# Antibody Fv designs against a Brevundimonas XRE family transcriptional regulator

Target sequence: MCEISRMTQTEICEKSTLAKALKDRVGISTSYAHEIAHGQRTPSLRLAVKIEQVLGIAPARWVSPANDTSPASEAA

Starting design: VH: EVQLQQSGPELVKPGASVKISCKTSGYDISKYDMYWVKQSLGKSLEWIGGNDPRKGKITYKQFFKGKATLTVDKSSSTAYMELRSLTSEDSAVYYCARAESRWFPAMGFWGQGTSVTVSS VL: DIVMTQSQKFMSTSVGDRVSVTCKSSQNILRYLAWYQQKPGQSPKALIYSADIRASGVPDHFTGSGSGTDFTLTISNVQSADLAEYFCQQHYSDPGTFGGGTKLEIK

Predicted structure:
Amino acid sequence: MCEISRMTQTEICEKSTLAKALKDRVGISTSYAHEIAHGQRTPSLRLAVKIEQVLGIAPARWVSPANDTSPASEAA
Amino acid sequence: EVQLQQSGPELVKPGASVKISCKTSGYDISKYDMYWVKQSLGKSLEWIGGNDPRKGKITYKQFFKGKATLTVDKSSSTAYMELRSLTSEDSAVYYCARAESRWFPAMGFWGQGTSVTVSS
Amino acid sequence: DIVMTQSQKFMSTSVGDRVSVTCKSSQNILRYLAWYQQKPGQSPKALIYSADIRASGVPDHFTGSGSGTDFTLTISNVQSADLAEYFCQQHYSDPGTFGGGTKLEIK
Repeated sequence: MCEISRMTQTEICEKSTLAKALKDRVGISTSYAHEIAHGQRTPSLRLAVKIEQVLGIAPARWVSPANDTSPASEAA
Repeated sequence: EVQLQQSGPELVKPGASVKISCKTSGYDISKYDMYWVKQSLGKSLEWIGGNDPRKGKITYKQFFKGKATLTVDKSSSTAYMELRSLTSEDSAVYYCARAESRWFPAMGFWGQGTSVTVSS
Repeated sequence: DIVMTQSQKFMSTSVGDRVSVTCKSSQNILRYLAWYQQKPGQSPKALIYSADIRASGVPDHFTGSGSGTDFTLTISNVQSADLAEYFCQQHYSDPGTFGGGTKLEIK
């Protein structure tokens, strides 16, 4: 997956890497990990705290559409 | 492939300003944090500032407030850092660096560095 | 600002050895620690983030460990190409401060 050709789709590789880490290190199912990494589901607060403890991802990364938005409007 | 290409070396006189460019390719510049780092000869890496899309703001280390100005031109996919009122203490290599991913803010991708030499 | 301390500024080793580079933070930073390698004349390269996650393309003889305030980068089976300076950085809060660096010399 992450060894795609030189015309690689970096975002696809990042999501696959995150999903693998969620599955292997946090211990959730393959389908749930995929859904979280692709933004189809948001982890519960309890799961977000466990993800932080295991992977070092801040819980705020899951709940804010601002992660996908340019910063000017968010600074207001 | 993510690439960060910085502008070339600068040799300037005290009191001048320089504007370093960091042209990006292989990703959307508006989706990832961008950081700037100073490295003086024989010294460690020093965080200057960053653009954090999640928080929607530009943050500077206190020392660099008033010295550095960070901007982004989305249409050219280029980030800039302007350094003003240069002194010999500003002589260094300056790096732009992009966050590893949207989830991990570590500096995963680095420009090649821009040498700035301030001499009288 | 969070102070990152690398207590050993220089380390000398031989090819095939195992070395450990240490880093200590002035406060609990959970797992928010990165390691960078900088070879002479080059820009830094990310090795490890989140304390123990290897960046893409990084050989598995680089291993990160630790959490809280005490962190370690272990280089097993040291190779001549590992001649570099190694920096830790906390990515817990802005400004994302760096350690002072550890220069690894190969005999």

The site on this Brevundimonas regulator was largely helical. Target Leu18, Val54, Leu55, Ile57 and Trp62 offered a nonpolar surface, accompanied by acidic Glu11, Glu14 and Glu52 and basic Lys15, Arg25 and Arg61. In the starting design, heavy-chain Trp103 lay against target Glu14, Lys15, Leu18, Ile57 and Trp62. Heavy-chain Lys31, Asp33 and Arg98 formed salt bridges with target Glu11, Arg61 and Glu14, respectively, while the light chain covered the stretch from target Glu52 to Ala58.

None of these antibodies was made or assayed; all structures and binding effects are predictions. Residues are numbered sequentially along each chain. Each candidate was built from and compared with the working design, the best up to that point.

## Heavy-chain lysine 55 to phenylalanine and arginine 102 to proline, light-chain tyrosine 32 to phenylalanine

Together these edits strengthened the modelled interaction, and all three were kept. In CDR-H2, heavy-chain Lys55 had lacked a steady partner, whereas phenylalanine rested on target Pro65. In CDR-H3, proline preserved the backbone hydrogen bond to target Arg61 while removing a positive charge. In CDR-L1, phenylalanine gave up tyrosine's hydrogen bonds to target Glu52 and the Ala58 backbone but lay against Glu52, Gly56, Ile57 and Ala58. The pose also shifted, and no single edit could be credited.

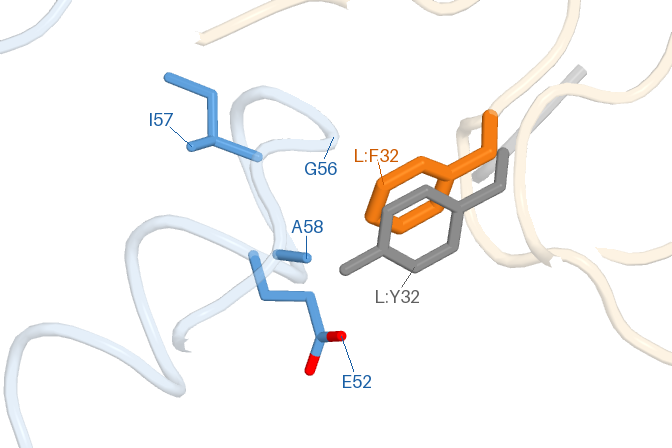
Light-chain tyrosine 32 to phenylalanine beside target Glu52, Gly56, Ile57 and Ala58, with the old side chain gray, the new one orange and target residues blue. Throughout, dashed lines are the polar contacts of just the one model drawn; only those that persist from model to model count as bonds in the text.

## Light-chain tyrosine 92 to aspartate

Aspartate at this CDR-L3 position made predicted binding far weaker. The tyrosine had held no steady contact, yet the candidate had no reliable placement on the target. Repulsion from nearby target Glu52 was a possible cause.

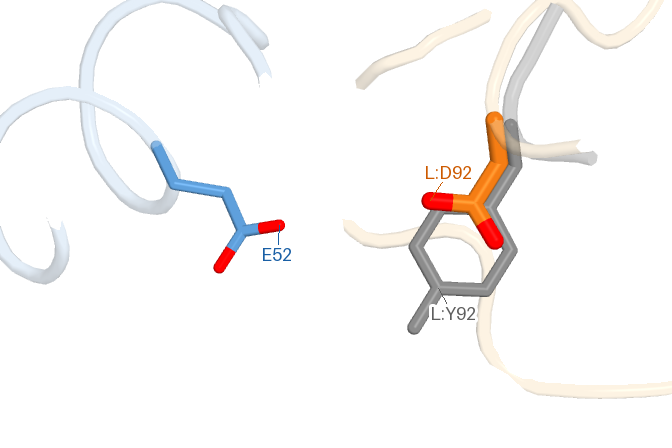
Light-chain tyrosine 92 to aspartate near target Glu52, overlaid on the earlier pose.

## Heavy-chain proline 105 to tyrosine

Tyrosine here in CDR-H3 gave a much poorer predicted binder. Proline had only grazed target Arg61, but its replacement left the binding arrangement uncertain. Proline may have shaped the loop carrying heavy-chain Trp103, or tyrosine may have been too bulky.

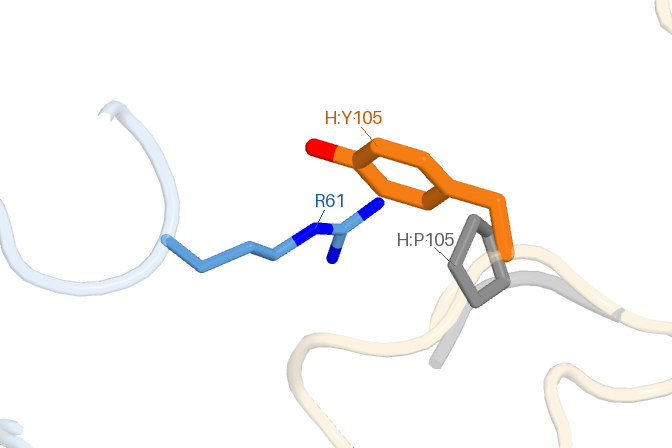
Heavy-chain proline 105 to tyrosine near target Arg61, superimposed on the earlier pose.

## Heavy-chain arginine 54 to leucine and phenylalanine 55 to glutamate, light-chain phenylalanine 32 to leucine

This combination was predicted to bind far more weakly, and no dependable pose emerged. Heavy-chain Arg54 had hydrogen-bonded to the backbone of target Arg61 and Val63, despite the like charge of Arg61, and leucine's side chain could not do that. The other edits removed the rings on target Pro65 and the Gly56 loop. Their separate costs were unresolved.

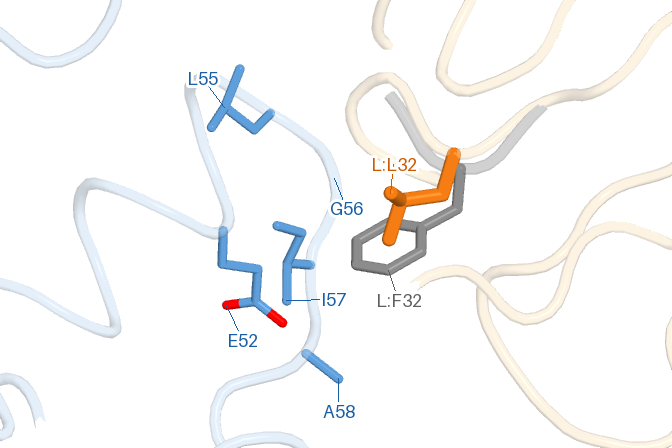
Light-chain phenylalanine 32 to leucine, overlaid on the earlier pose, with target Glu52 and Leu55 through Ala58.

## Heavy-chain tyrosine 32 to glutamate

The modelled interaction became much weaker with glutamate at this CDR-H1 position. Tyrosine had both leaned on target Glu14 and hydrogen-bonded to it. Glutamate lost those contacts and set one negative charge beside another, which probably explained the decline.

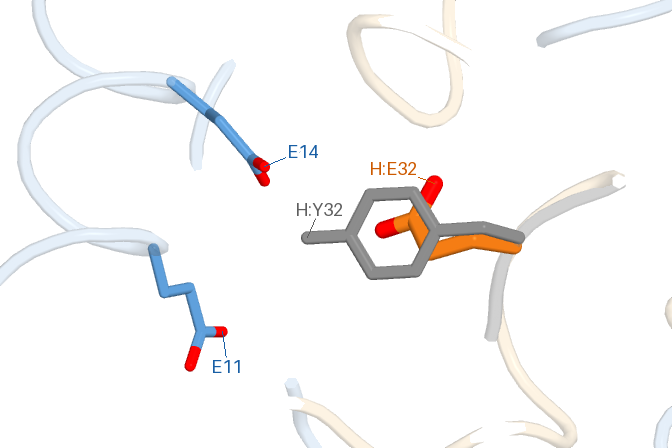
Heavy-chain tyrosine 32 to glutamate, with target Glu11 and Glu14.

## Light-chain tyrosine 92 to arginine

With arginine in place of tyrosine, the candidate was a better predicted binder and became the working design. Neither residue touched the target steadily. Given the opposite result with aspartate, longer-range attraction to target Glu52 was a plausible explanation.

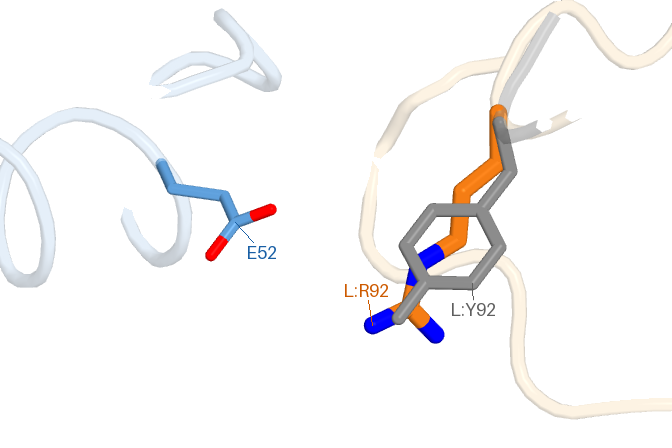
Light-chain tyrosine 92 to arginine near target Glu52.

## Light-chain tyrosine 49 to asparagine

This framework edit weakened predicted binding. Tyrosine had brushed target Thr17, and the shorter asparagine made no lasting contact. So marginal a contact explained little; the ring may also have supported neighboring antibody loops.

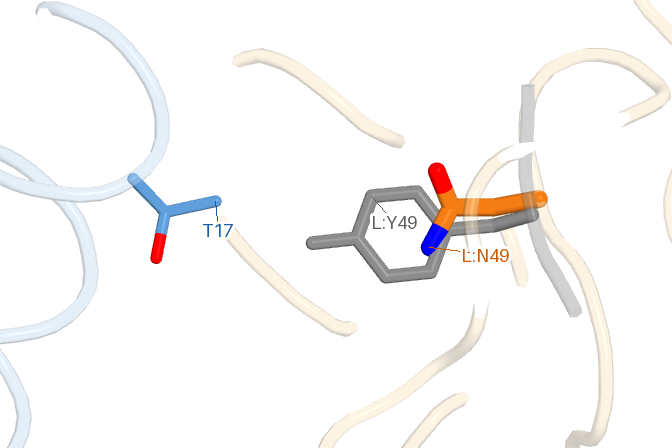
Light-chain tyrosine 49 to asparagine, with target Thr17.

## Light-chain serine 50 to phenylalanine

Phenylalanine in CDR-L2 was expected to make a far weaker binder. Serine had been close enough to hydrogen-bond to the backbone of target Leu55, while the candidate could not be placed with confidence. A large ring probably did not fit that space.

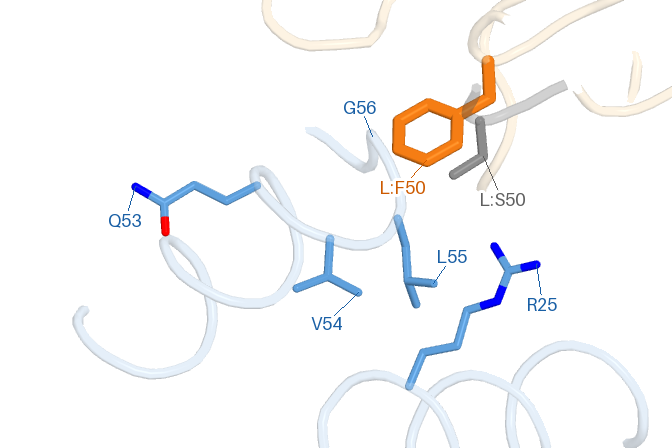
Light-chain serine 50 to phenylalanine, with target Arg25 and Gln53 through Gly56.

## Heavy-chain aspartate 33 to leucine, light-chain phenylalanine 32 to tyrosine and serine 50 to threonine

Predicted binding was much weaker with these three edits. Heavy-chain Leu33, in CDR-H1, scarcely reached target Arg61, where aspartate had formed a salt bridge. Light-chain Tyr32 regained its hydrogen bonds, and light-chain Thr50 kept the bond to target Leu55 while adding packing. Heavy-chain Phe104 also gained contact with target Leu18. The lost salt bridge was the likeliest cause, though it was not isolated.

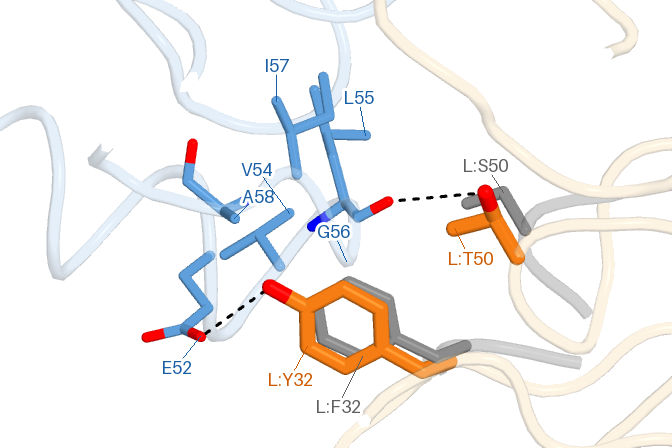
Light-chain phenylalanine 32 to tyrosine and serine 50 to threonine, with target Glu52 and Val54 through Ala58.

## Light-chain phenylalanine 32 to leucine

On its own, leucine gave a far poorer predicted binder. Phenylalanine had spanned target Glu52, Gly56, Ile57 and Ala58; leucine met only Leu55 and Gly56. The pose moved, separating heavy-chain Lys31 from target Glu11 and light-chain Leu30 from target Glu52. Heavy-chain Phe55 traded target Pro65 for Ala60, and heavy-chain Phe104 reached target Leu18. A broad, flat ring seemed necessary to seat the antibody on this loop.

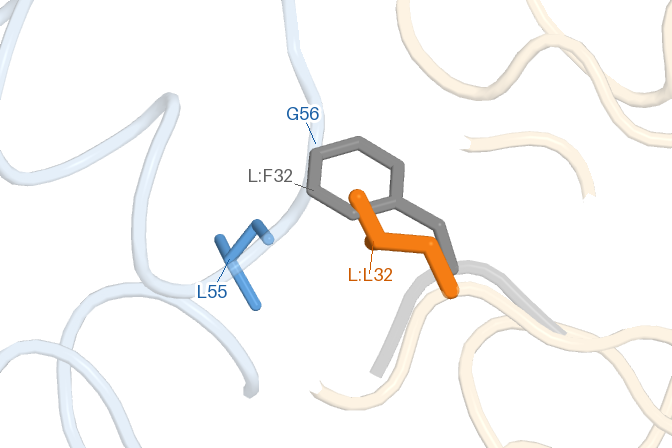
Light-chain phenylalanine 32 to leucine beside target Leu55 and Gly56, with the old binder overlaid on the new pose.

## Heavy-chain serine 101 to asparagine

Asparagine at this CDR-H3 position greatly weakened the modelled interaction. Both residues lay against target Glu14, so the contacts did not explain the result. The larger side chain may have strained the loop.

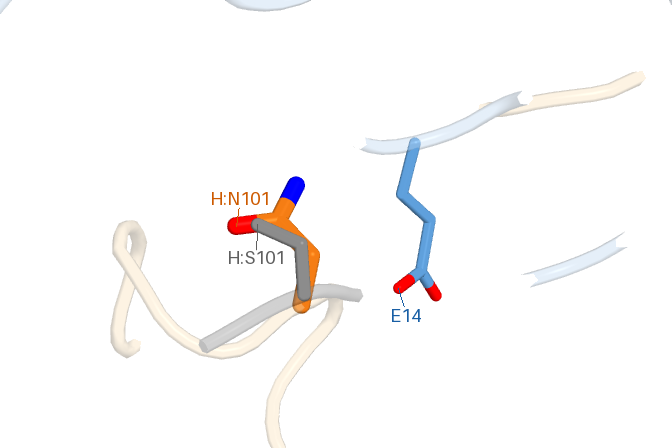
Heavy-chain serine 101 to asparagine beside target Glu14.

## Heavy-chain phenylalanine 104 to asparagine

This CDR-H3 candidate was predicted to bind much more weakly and lacked a credible pose. Phenylalanine had covered target Ile57, a nonpolar surface that a small polar amide was probably ill suited to bury.

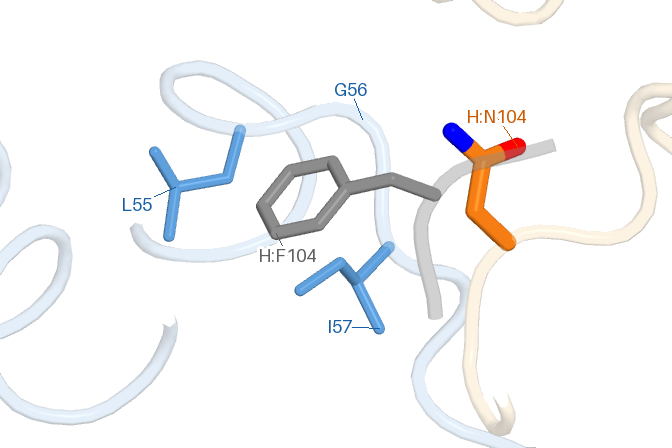
Heavy-chain phenylalanine 104 to asparagine, with target Leu55, Gly56 and Ile57.

## Light-chain leucine 30 to phenylalanine

Enlarging this CDR-L1 residue made predicted binding far weaker. Leucine had rested on target Glu52, whereas phenylalanine met Gln53. New contacts appeared: light-chain Arg92 formed a salt bridge with target Glu52, and heavy-chain Arg54 and Phe104 packed against target Arg61 and Leu18, respectively. These gains left the decline unexplained, although the ring may have fitted poorly.

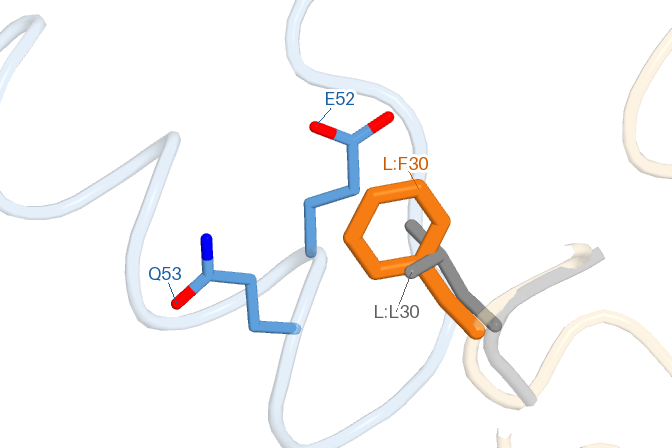
Light-chain leucine 30 to phenylalanine, with target Glu52 and Gln53.

## Light-chain histidine 91 to tyrosine

Tyrosine in CDR-L3 was predicted to bind more tightly, and the edit joined the working design. Histidine had made no steady contact, and tyrosine only just reached target Gly56. The larger ring may have filled spare space or steadied adjacent loops.

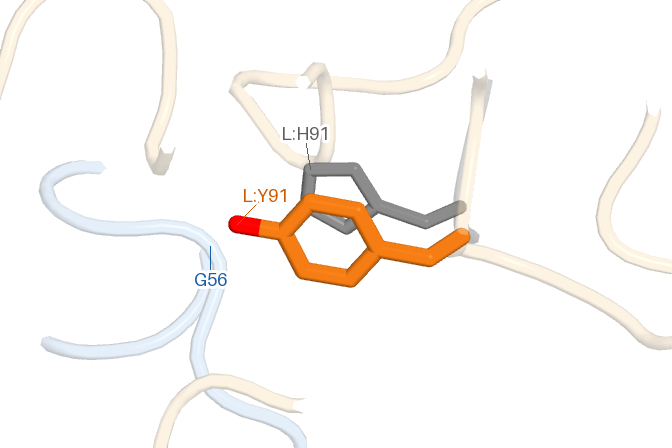
Light-chain histidine 91 to tyrosine near target Gly56.

## Light-chain serine 50 to alanine

Alanine left predicted binding about unchanged, and serine was retained. The hydrogen bond to the target Leu55 backbone gave way to a faint contact. Alongside the phenylalanine result, this suggested that small size mattered more than the hydroxyl.

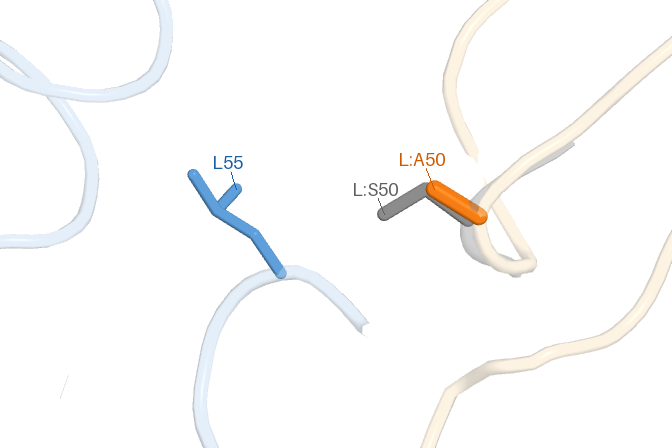
Light-chain serine 50 to alanine beside target Leu55.

## Heavy-chain phenylalanine 55 to tyrosine and proline 102 to serine, light-chain aspartate 52 to serine

These edits together were expected to give a much weaker binder. Heavy-chain Tyr55 kept contact with target Pro65 but lost Val63, which phenylalanine by then also touched. Heavy-chain Ser102 preserved the backbone bond to target Arg61, though it probably loosened the loop. In CDR-L2, light-chain Ser52 reduced a salt bridge with target Arg25 to a hydrogen bond. Any of these could have contributed.

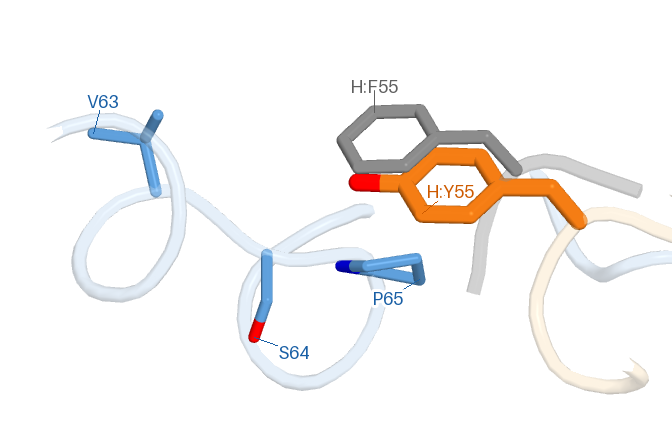
Heavy-chain phenylalanine 55 to tyrosine, with target Val63, Ser64 and Pro65.

## Heavy-chain phenylalanine 104 to asparagine, with light-chain Tyr91 present

In this background, asparagine again made the modelled interaction far weaker. The ring on target Ile57 was gone and no reliable pose remained, reinforcing the inference that this spot needed nonpolar bulk.

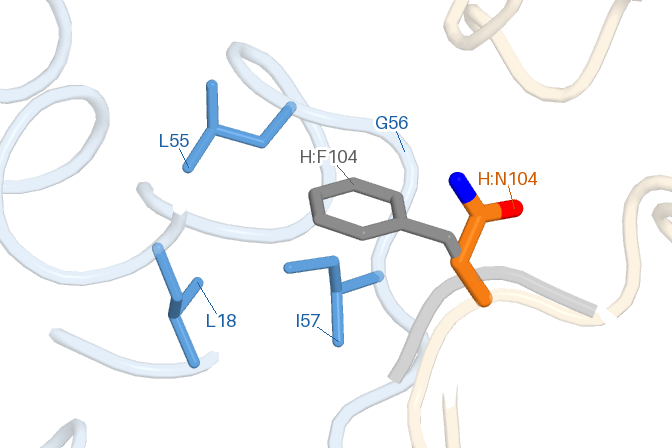
Heavy-chain phenylalanine 104 to asparagine, with target Leu18, Leu55, Gly56 and Ile57.

## The resulting design and what the target wants

The best design carried heavy-chain Phe55 and Pro102 with light-chain Phe32, Tyr91 and Arg92. It was a far better predicted binder than the start, with a confidently modelled interface.

Final design: VH: EVQLQQSGPELVKPGASVKISCKTSGYDISKYDMYWVKQSLGKSLEWIGGNDPRFGKITYKQFFKGKATLTVDKSSSTAYMELRSLTSEDSAVYYCARAESPWFPAMGFWGQGTSVTVSS VL: DIVMTQSQKFMSTSVGDRVSVTCKSSQNILRFLAWYQQKPGQSPKALIYSADIRASGVPDHFTGSGSGTDFTLTISNVQSADLAEYFCQQYRSDPGTFGGGTKLEIK

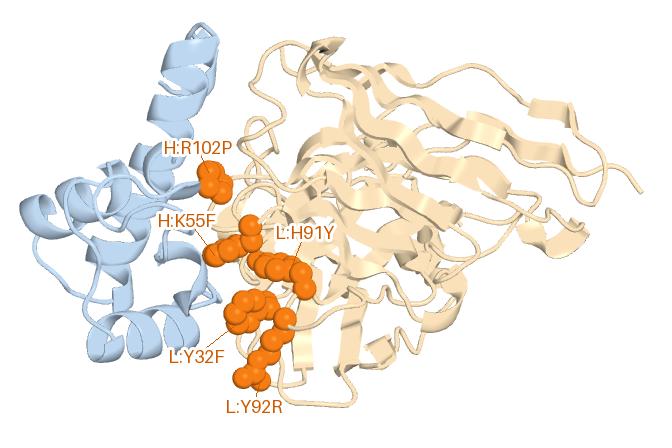
The final complex, with the target pale blue, the binder pale orange and side chains differing from the start as orange spheres.

The predictions favored an aromatic center around target Ile57, formed by heavy-chain Phe104, light-chain Phe32 and the unedited heavy-chain Trp103. Light-chain Tyr91 helped beside target Gly56. Heavy-chain Phe55, on target Val63 and Pro65, and heavy-chain Pro102 were supported only as part of a group.

Around that center, the models favored complementary polar partners: heavy-chain Tyr32 and Arg98 at target Glu14, and positive light-chain Arg92 near target Glu52. Heavy-chain Asp33 and light-chain Asp52 paired with target Arg61 and Arg25, respectively, though neither they nor heavy-chain Arg98 were edited alone.

The predictions favored keeping light-chain position 50 small and retaining heavy-chain Ser101 and Pro105 and light-chain Leu30 and Tyr49. They argued against acidic side chains near target Glu14 or Glu52, extra bulk at close-fitting positions, and replacing the central rings with smaller side chains.